# Antibody Fv mutations against a Paraburkholderia PepSY domain-containing protein

Target, a PepSY domain-containing protein from Paraburkholderia: MLKTTALIVTLGCSGAALASSSVTCPVHPTAEWLNEADARAQIEAHGYKIAKLQIDDNCYEVEAYNQDGRKVELHYDTKTLAVIRQKME

Starting Fv, with its heavy (HC) and light (LC) chains each numbered sequentially: VH: EVQLVESGGGLVQPGGSLRLSCAASGFTLSDYEMHWVRQATGKGLEWVSGINVLGMTMYPDSVKGRFTISRENAKNSLYLQMNSLRAGDTAVYYCARVLKVGGVIKLGFDVWGQGTTVTVSS VL: DIQMTQSPSTLSASVGDRVTITCRASQSVSSFLAWYQQKPGKAPKLLIYKASTLYSGVPSRFSGSGSGTEFTLTISSLQPDDFATYYCKQFYRPFTFGQGTKVEIK

Backbone model:
């Protein structure tokens, strides 16, 4: 994962080295999660072409492509499918 | 007050083009996923197009390649460019906003405009 | 493609009646179903989302239930304002409405 857009001056760090760019989502009991098949269906229904979906740090972490072929990275809450973080490129 | 107002409908010959507009007020349009839905007289509702918050667009096969959804954030407006129009495209066209509750992206259309009528006839 | 089939197509009822409308999906849509009310010449209005959650400002006489392939909209005591056409719509994958159920005065 390349983070060359470390436009860094943003929020990631206050003078210390940035933590690795992991994103942490709210914790939910696994029984409350939207299952992976339903999550994928919803993400695709809203216009994304998913290249990769995985569970990481309590998120559905998604790599997808927009209509221009540019890569987007999205982190979703596993229960609500709220977008916790989004990154273009 | 949250409102959507469609315009740009009219009578057009088959093969012609129209551009529909949808002006939003009371909310920032680019914060929401937006859609177009149509309804022919006496018929049910049919989904026509969508654009998500990242600008990615969606179309059913029936209009893909002929219709283009877009938005202009400076004017808080949504558009539908319709080309190569056919008699089967005759309908009332609504713009609609996707409900968000706690950031959930798939809850239904909570705000609709009043519609604009497109008639494709020789 | 997910077909949504509503029943009945038309329903005659009196003020005060309990009204039940069903919506059947050709394949599972999980809980991603909404209900709309539409009056002639007007845009639809959202009633229920996520199968059973009442939209803000909708009277509590409306309720929704079901998941997977079978869903029900219930009006516990029909009021004059409730004579309209009702549509279900799935939000699981692009994007289909039921054909509608017209609720008419008896």
């Amino acid at each position: 994962m390349l983070k060359t857009t470390a436009l860094i001056v943003t929020l990631g760090c206050s003078g210390a080295a940035l933590a690795s760019s992991s994103v942490t989502c709210p914790v939910h009991p696994t029984a409350e999660w939207l299952n992976e098949a339903d999550a994928r269906a919803q993400i695709e229904a809203h216009g994304y072409k998913i290249a990769k979906l995985q569970i990481d740090d309590n998120c559905y972490e998604v790599e997808a492509y927009n209509q221009d072929g540019r890569k987007v990275e999205l982190h979703y809450d596993t229960k609500t499918l709220a977008v916790i973080r989004q990154k273009m490129e | 007050e949250v409102q959507l107002v469609e315009s740009g409908g009219g009578l057009v010959q088959p093969g012609g083009s129209l551009r529909l507009s949808c002006a939003a007020s009371g909310f920032t349009l680019s914060d929401y996923e937006m859609h177009w839905v149509r309804q022919a007289t006496g018929k049910g509702l049919e989904w026509v197009s969508g654009i998500n918050v990242l600008g990615m667009t969606m179309y059913p096969d029936s209009v893909k390649g002929r219709f283009t959804i877009s938005r202009e954030n400076a004017k808080n407006s949504l558009y539908l460019q319709m080309n190569s129009l056919r008699a089967g495209d005759t309908a009332v066209y609504y713009c609609a906003r996707v409900l968000k509750v706690g950031g959930v992206i798939k809850l239904g259309f909570d705000v609709w405009g009043q519609g604009t009528t497109v008639t494709v006839s020789s | 493609d997910i077909q949504m089939t509503q029943s009945p197509s038309t329903l005659s009822a009196s003020v005060g009646d309990r009204v039940t409308i069903t919506c059947r999906a050709s394949q599972s849509v999980s809980s991603f179903l909404a209900w709309y009310q539409q009056k002639p010449g007007k845009a639809p209005k959202l009633l229920i989302y996520k199968a059973s959650t009442l939209y803000s400002g909708v009277p509590s006489r409306f309720s929704g239930s079901g998941s997977g392939t079978e869903f029900t909209l219930t009006i516990s005591s029909l009021q004059p304002d409730d004579f309209a056409t009702y549509y279900c719509k799935q939000f699981y994958r692009p994007f289909t409405f039921g054909q509608g159920t017209k609720v008419e005065i008896k």

All structures and binding effects here are computer predictions, not measurements.

## Round 1: LC F to Y at position 32, LC F to Y at position 95

In the starting design, our first baseline, LC F32 rests against target L34, D38 and Q42, and LC F95 against target A45. The predicted consequence of the pair for complex formation is a loss.

The variant has no reliable pose. Each mutation adds only a hydroxyl, which may be hard to accommodate at one or both sites.

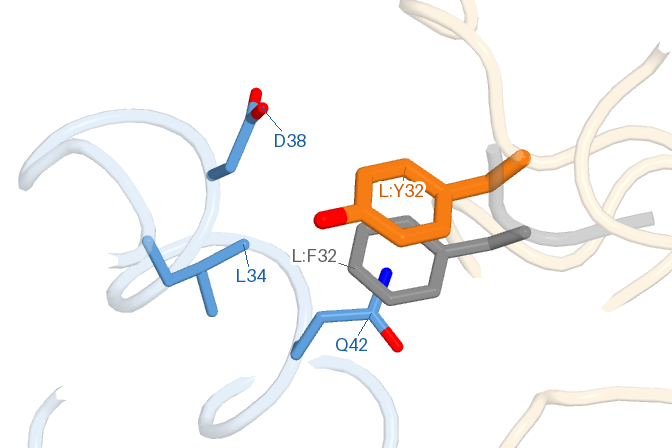
LC F to Y at position 32 beside target L34, D38 and Q42, with the old side chain gray, the new one orange and target residues blue. Only one of the repeated predictions is pictured each time, with dashes for its possible hydrogen bonds; only those that persist from model to model count as bonds in the text.

## Round 2: HC M to Y at position 56, HC T to A at position 57

HC M56 lies against target Y48 and N66, while the backbone of HC T57 hydrogen-bonds to target Q67. The binder bearing both mutations is predicted to stick less well than the baseline.

Its placement is uncertain. Alanine keeps the backbone bonding groups but could change the loop's shape, and a rigid ring may fit less easily than flexible methionine.

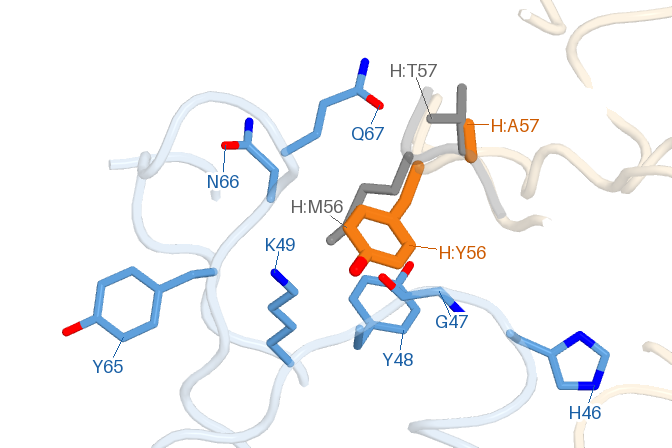
HC M to Y at position 56 and T to A at position 57, overlaid on the baseline pose near target Y48, N66 and Q67.

## Round 3: HC G to Y at position 103, LC Y to L at position 92

HC G103 has no lasting contact, whereas LC Y92 hydrogen-bonds to target D38 and covers D38 and A41 on a helix. Introduced into the baseline, the pair produces a loss in predicted binding.

No dependable pose emerges. Leucine cannot supply tyrosine's hydrogen bond, and replacing glycine may also strain the third HC loop.

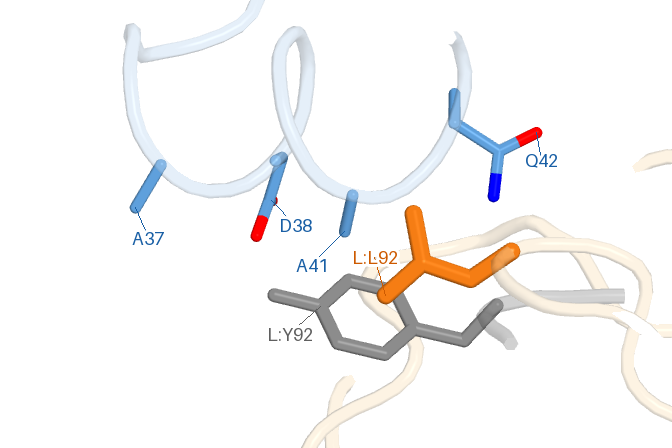
LC Y to L at position 92, overlaid on the baseline pose near target D38 and A41.

## Round 4: HC M to Q at position 58, LC S to Y at position 30

HC M58 touches target H46 and G47, and LC S30 hydrogen-bonds to target D38. Compared with the baseline, this variant's predicted binding is judged far worse.

The model cannot place it with confidence. Glutamine makes a nonpolar contact polar, and tyrosine is probably too long to reproduce serine's bond. Either could be responsible.

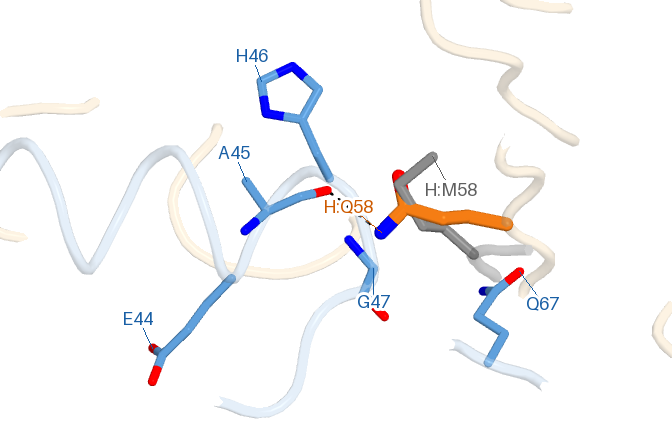
HC M to Q at position 58 beside target H46 and G47.

## Round 5: HC M to Q at position 56, HC K to P at position 106

HC M56 sits against target Y48 and N66, and HC K106 has no consistent partner. Assessed together, the mutations give a binder predicted to outperform the baseline, and both carry forward.

HC Q56 hydrogen-bonds to the backbone of target H46, G47 and Q67 while still touching Y48 and N66. HC P106 meets target Q42 and H46. Nearby, HC N52 loses its hydrogen bonds, HC L54 moves from target Y48 to V83, and the HC G55 backbone bonds to target Q67. Glutamine's amide plausibly satisfies exposed backbone, and proline may stiffen its loop, but their shares cannot be separated.

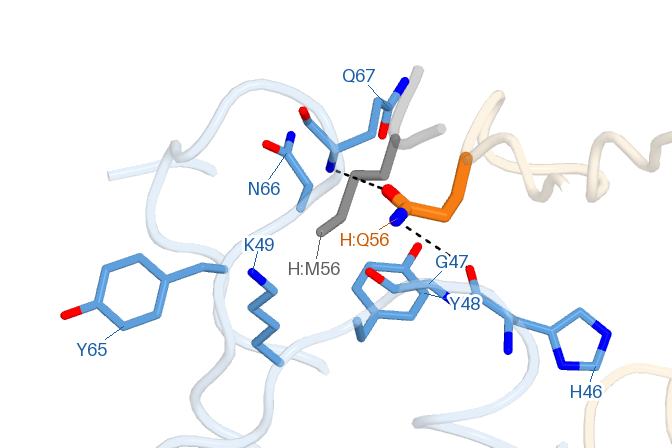
HC M to Q at position 56 among target H46, G47, Y48, N66 and Q67.

## Round 6: HC E to L at position 33, HC N to D at position 52

HC E33 touches and hydrogen-bonds to target H46, while HC N52 now only grazes target H46 and Y48. Within the binder, these changes leave predicted affinity about the same, so the baseline stays.

HC L33 keeps the contact without the bond, and HC D52 now bonds to target H46. One carboxylate may simply stand in for the other.

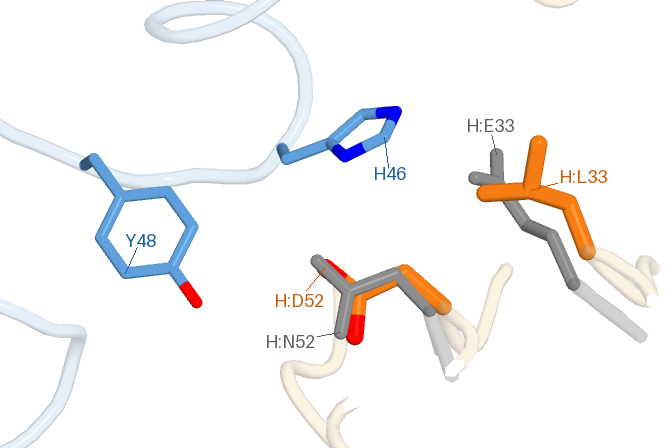
HC E to L at position 33 and N to D at position 52 near target H46 and Y48.

## Round 7: HC L to W at position 54, LC Y to V at position 92

HC L54 touches target V83. LC Y92 holds target D38 and A41, and its backbone now bonds to target Q42. The predicted consequence for complex formation is a large loss.

No trustworthy pose is found. Tryptophan may crowd leucine's site, while valine lacks tyrosine's reach and hydroxyl.

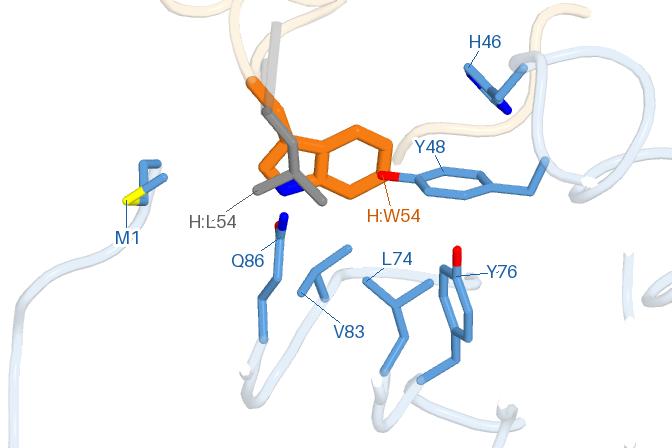
HC L to W at position 54 near target Y48, L74, V83 and Q86.

## Round 8: HC N to D at position 52, LC Y to S at position 92

HC N52 skims target H46 and Y48, and LC Y92 engages target D38, A41 and Q42. The binder bearing this pair is expected to stick less well than the baseline.

LC S92 gives up those contacts and only brushes target A45. HC D52 stays marginal, and HC G55 and Q56 lose bonds to the target. Since HC D52 was tolerated in round 6, albeit with another partner mutation, serine is the likelier cause: it has a hydroxyl but little reach.

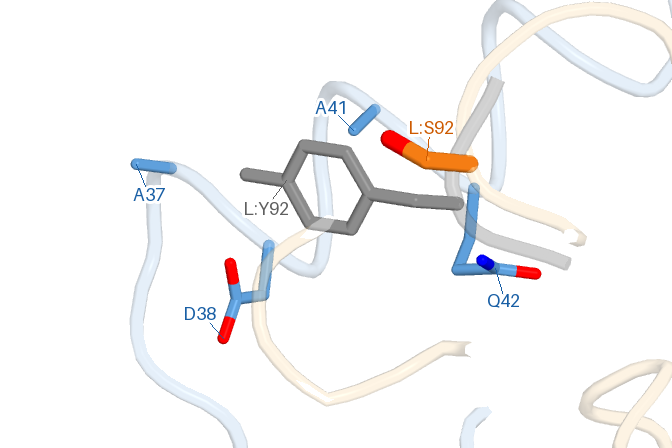
LC Y to S at position 92 beside target D38, A41 and Q42.

## Round 9: HC I to E at position 105, LC Y to A at position 92

HC I105 nestles against target T80 and L81, and LC Y92 against target D38 and A41. Introduced into the baseline, the pair produces a large loss in predicted binding.

The pose is unresolved. Glutamate brings charge to a largely nonpolar contact and alanine removes the ring, so both sites may suffer.

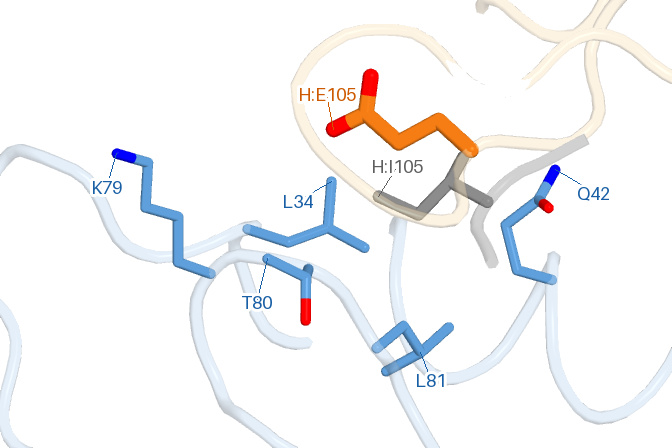
HC I to E at position 105 near target L34, T80 and L81.

## Round 10: HC G to Y at position 55, LC Y to K at position 92

The HC G55 backbone bonds to target Q67, and LC Y92 bonds to target D38 and Q42. Against the baseline, the variant's computed binding is judged far worse.

No convincing pose results. Lysine could in principle pair with target D38 but offers no flat packing face, and the HC loop may need glycine's backbone freedom.

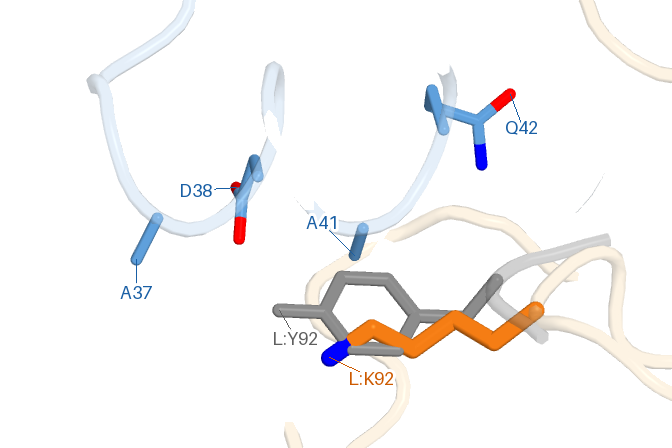
LC Y to K at position 92, overlaid on the baseline pose near target D38 and A41.

## Round 11: HC Q to L at position 56, LC Y to H at position 92

HC Q56 bonds to the backbone of target H46, G47 and Q67, while LC Y92 covers target D38 and A41. Assessed with both mutations, the binder is predicted to underperform the baseline by a wide margin.

Its position is undetermined. Leucine cannot make the amide's bonds, and histidine, though aromatic, may be too short to replace tyrosine.

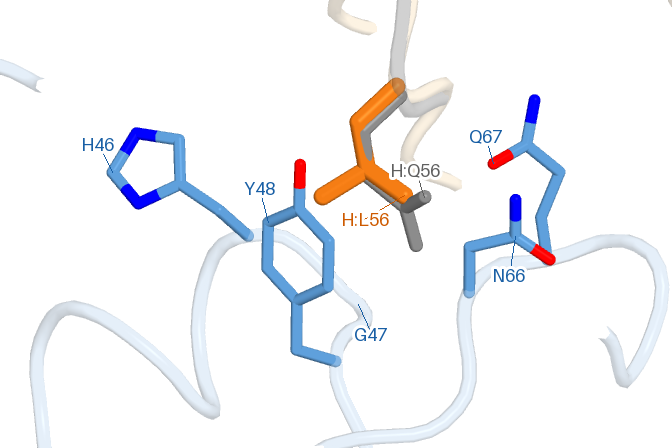
HC Q to L at position 56, overlaid on the baseline pose near target H46, G47 and Q67.

## Round 12: HC Q to Y at position 56, LC Y to T at position 92

HC Q56 grips the target backbone at H46, G47 and Q67, and LC Y92 holds the target helix at D38. Within the binder, the changes sharply decrease predicted affinity.

There is no credible pose to inspect. Both replacements have hydroxyls, but probably neither puts one where the original bonds form.

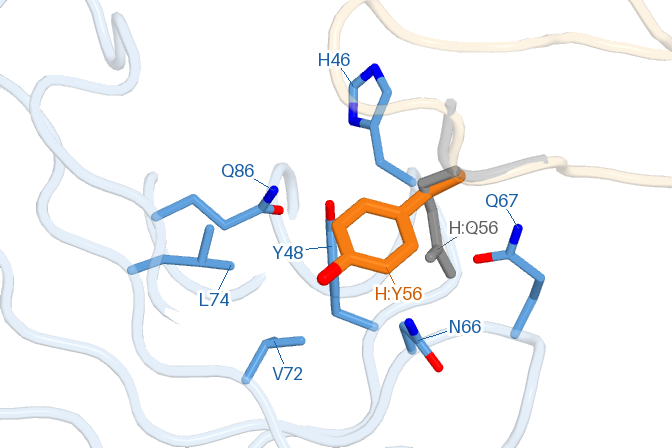
HC Q to Y at position 56, overlaid on the baseline pose near target Y48, N66 and Q67.

## Round 13: HC P to A at position 106, LC F to V at position 32

HC P106 touches target Q42 and H46, and LC F32 touches target L34 and D38. The predicted consequence for complex formation is a large loss.

The model settles on no pose. Both side chains shrink, which may reduce helix coverage, and alanine also relaxes proline's backbone constraint.

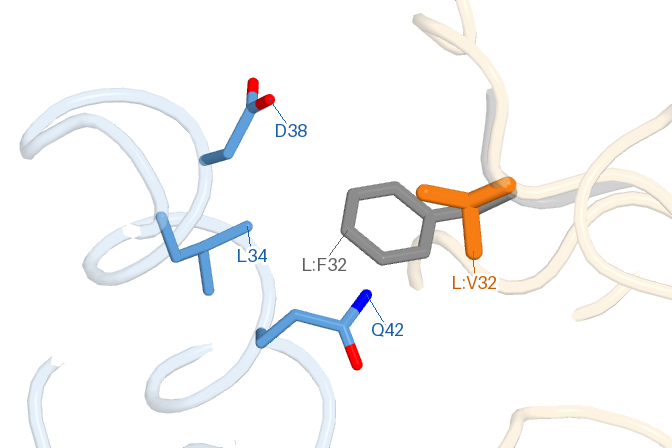
LC F to V at position 32, overlaid on the baseline pose near target L34, D38 and Q42.

## Round 14: HC N to T at position 52, HC V to G at position 104

HC N52 hardly reaches target H46 and Y48. HC V104 touches target A82 and shares a backbone-to-backbone hydrogen bond with target T80. The binder bearing both mutations is predicted to stick better, and becomes the baseline.

HC T52 packs against target H46, and HC G104 keeps the backbone bond. HC I105 gains target L34 and Q42, while HC P106 loses Q42. Threonine's methyl may improve packing and glycine may let its loop settle, though neither is tested alone.

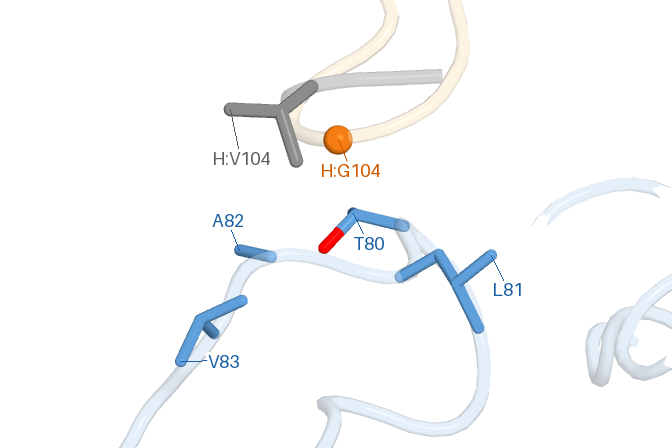
HC V to G at position 104 beside target T80, L81 and A82.

## Round 15: HC E to Q at position 33, HC Q to Y at position 56

HC E33 bonds to target H46, and HC Q56 to the backbone of target H46 and Q67. Introduced into the baseline, the pair produces a loss in predicted binding.

HC Q33 keeps its bond. HC Y56 packs against target Y48, N66 and Q67 and bonds to N66, but glutamine's backbone bonds disappear, as do contacts from HC L54 and G55. The ring may displace this loop, although losing the charge of HC E33 could also matter.

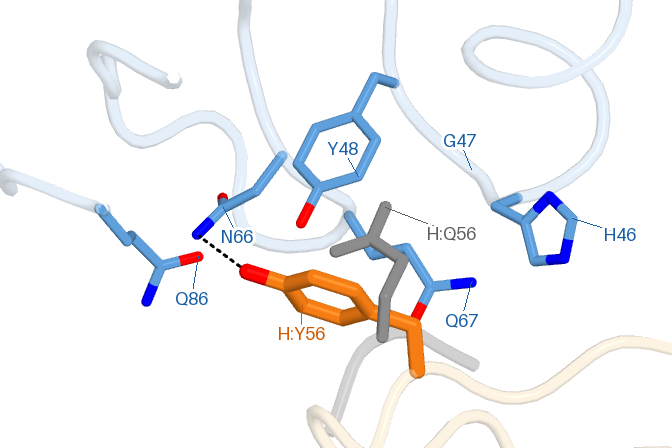
HC Q to Y at position 56 beside target Y48, N66 and Q67.

## Round 16: LC F to H at position 91, LC F to P at position 95

LC F91 bonds to target Q42 through its backbone, and LC F95 now only grazes target A45. Compared with the baseline, the variant's predicted binding is judged better, and both mutations are kept.

LC H91 retains the bond, LC P95 has no stable contact, and HC I105 and LC F32 lose touch with target Q42. These contacts do not explain the gain; a change in loop shape is one possibility.

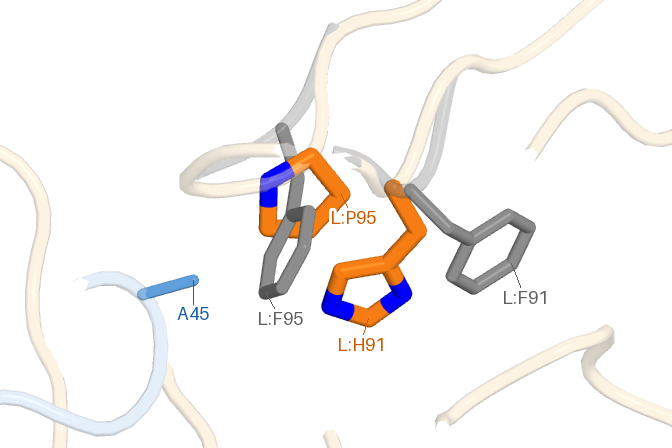
LC F to H at position 91 and F to P at position 95, with target A45.

## Round 17: HC T to S at position 52, HC G to L at position 104

HC T52 rests on target H46, and HC G104 bonds backbone to backbone with target T80. Assessed with this pair, the binder is predicted to underperform the baseline.

HC S52 scarcely reaches target H46, and HC Q56 loses its bond to that residue's backbone. HC L104 keeps the T80 bond but adds no packing. Despite regained contacts from HC P106 and LC F32, the missing methyl or the stiffer loop may cost more.

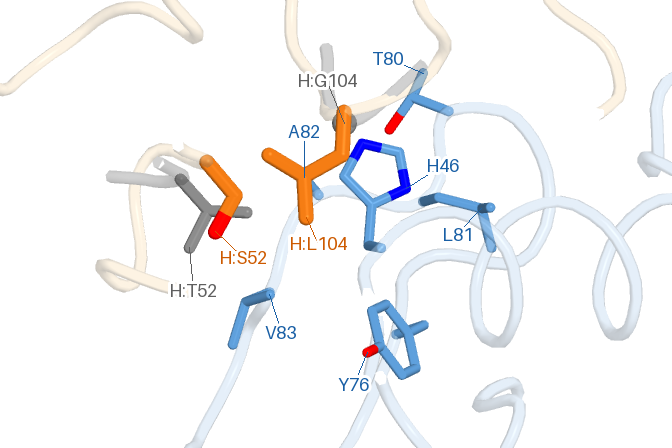
HC T to S at position 52 and G to L at position 104 near target H46 and T80.

## The resulting design

The best design combines rounds 5, 14 and 16. It has a confidently modelled interface and is predicted to bind far better than the start.

Final Fv: VH: EVQLVESGGGLVQPGGSLRLSCAASGFTLSDYEMHWVRQATGKGLEWVSGITVLGQTMYPDSVKGRFTISRENAKNSLYLQMNSLRAGDTAVYYCARVLKVGGGIPLGFDVWGQGTTVTVSS VL: DIQMTQSPSTLSASVGDRVTITCRASQSVSSFLAWYQQKPGKAPKLLIYKASTLYSGVPSRFSGSGSGTEFTLTISSLQPDDFATYYCKQHYRPPTFGQGTKVEIK

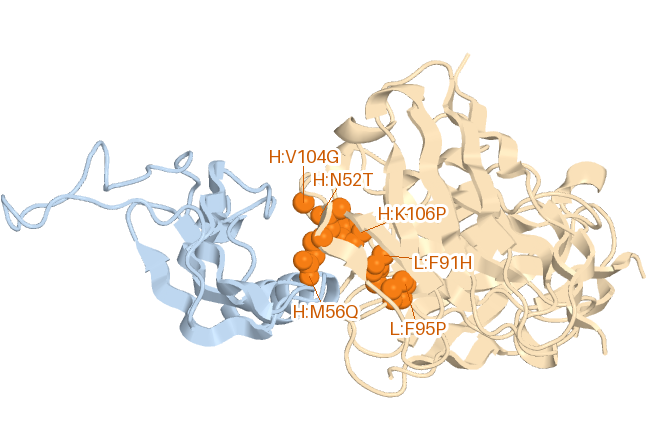
The whole final complex, with the target pale blue, the binder pale orange and side chains that differ from the start as orange spheres.

## What the predictions favor for this target

On the target helix around D38, the predictions favor aromatic cover from LC Y92 and F32, with hydrogen bonds from LC Y92 and S30. LC R93 adds a salt bridge to target E44, and LC P94 touches target A45.

Around target H46 and Q67, they favor an amide at HC 56 that bonds to exposed backbone, a hydrogen-bond partner for H46 such as HC E33, and packing from HC T52 and M58. Near target T80 to V83, they favor nonpolar HC L54 and I105 and a backbone bond from HC G104. HC P106 and LC H91 and P95 accompany predicted gains, possibly by shaping loops.

Every variant replacing LC Y92 fares worse, as does every one with tyrosine or leucine at HC 56. Bulk in place of the HC loop glycines, charge at HC 105 and changes to LC F32 also look unfavorable. All mutations come in pairs, so each single-position preference remains an inference.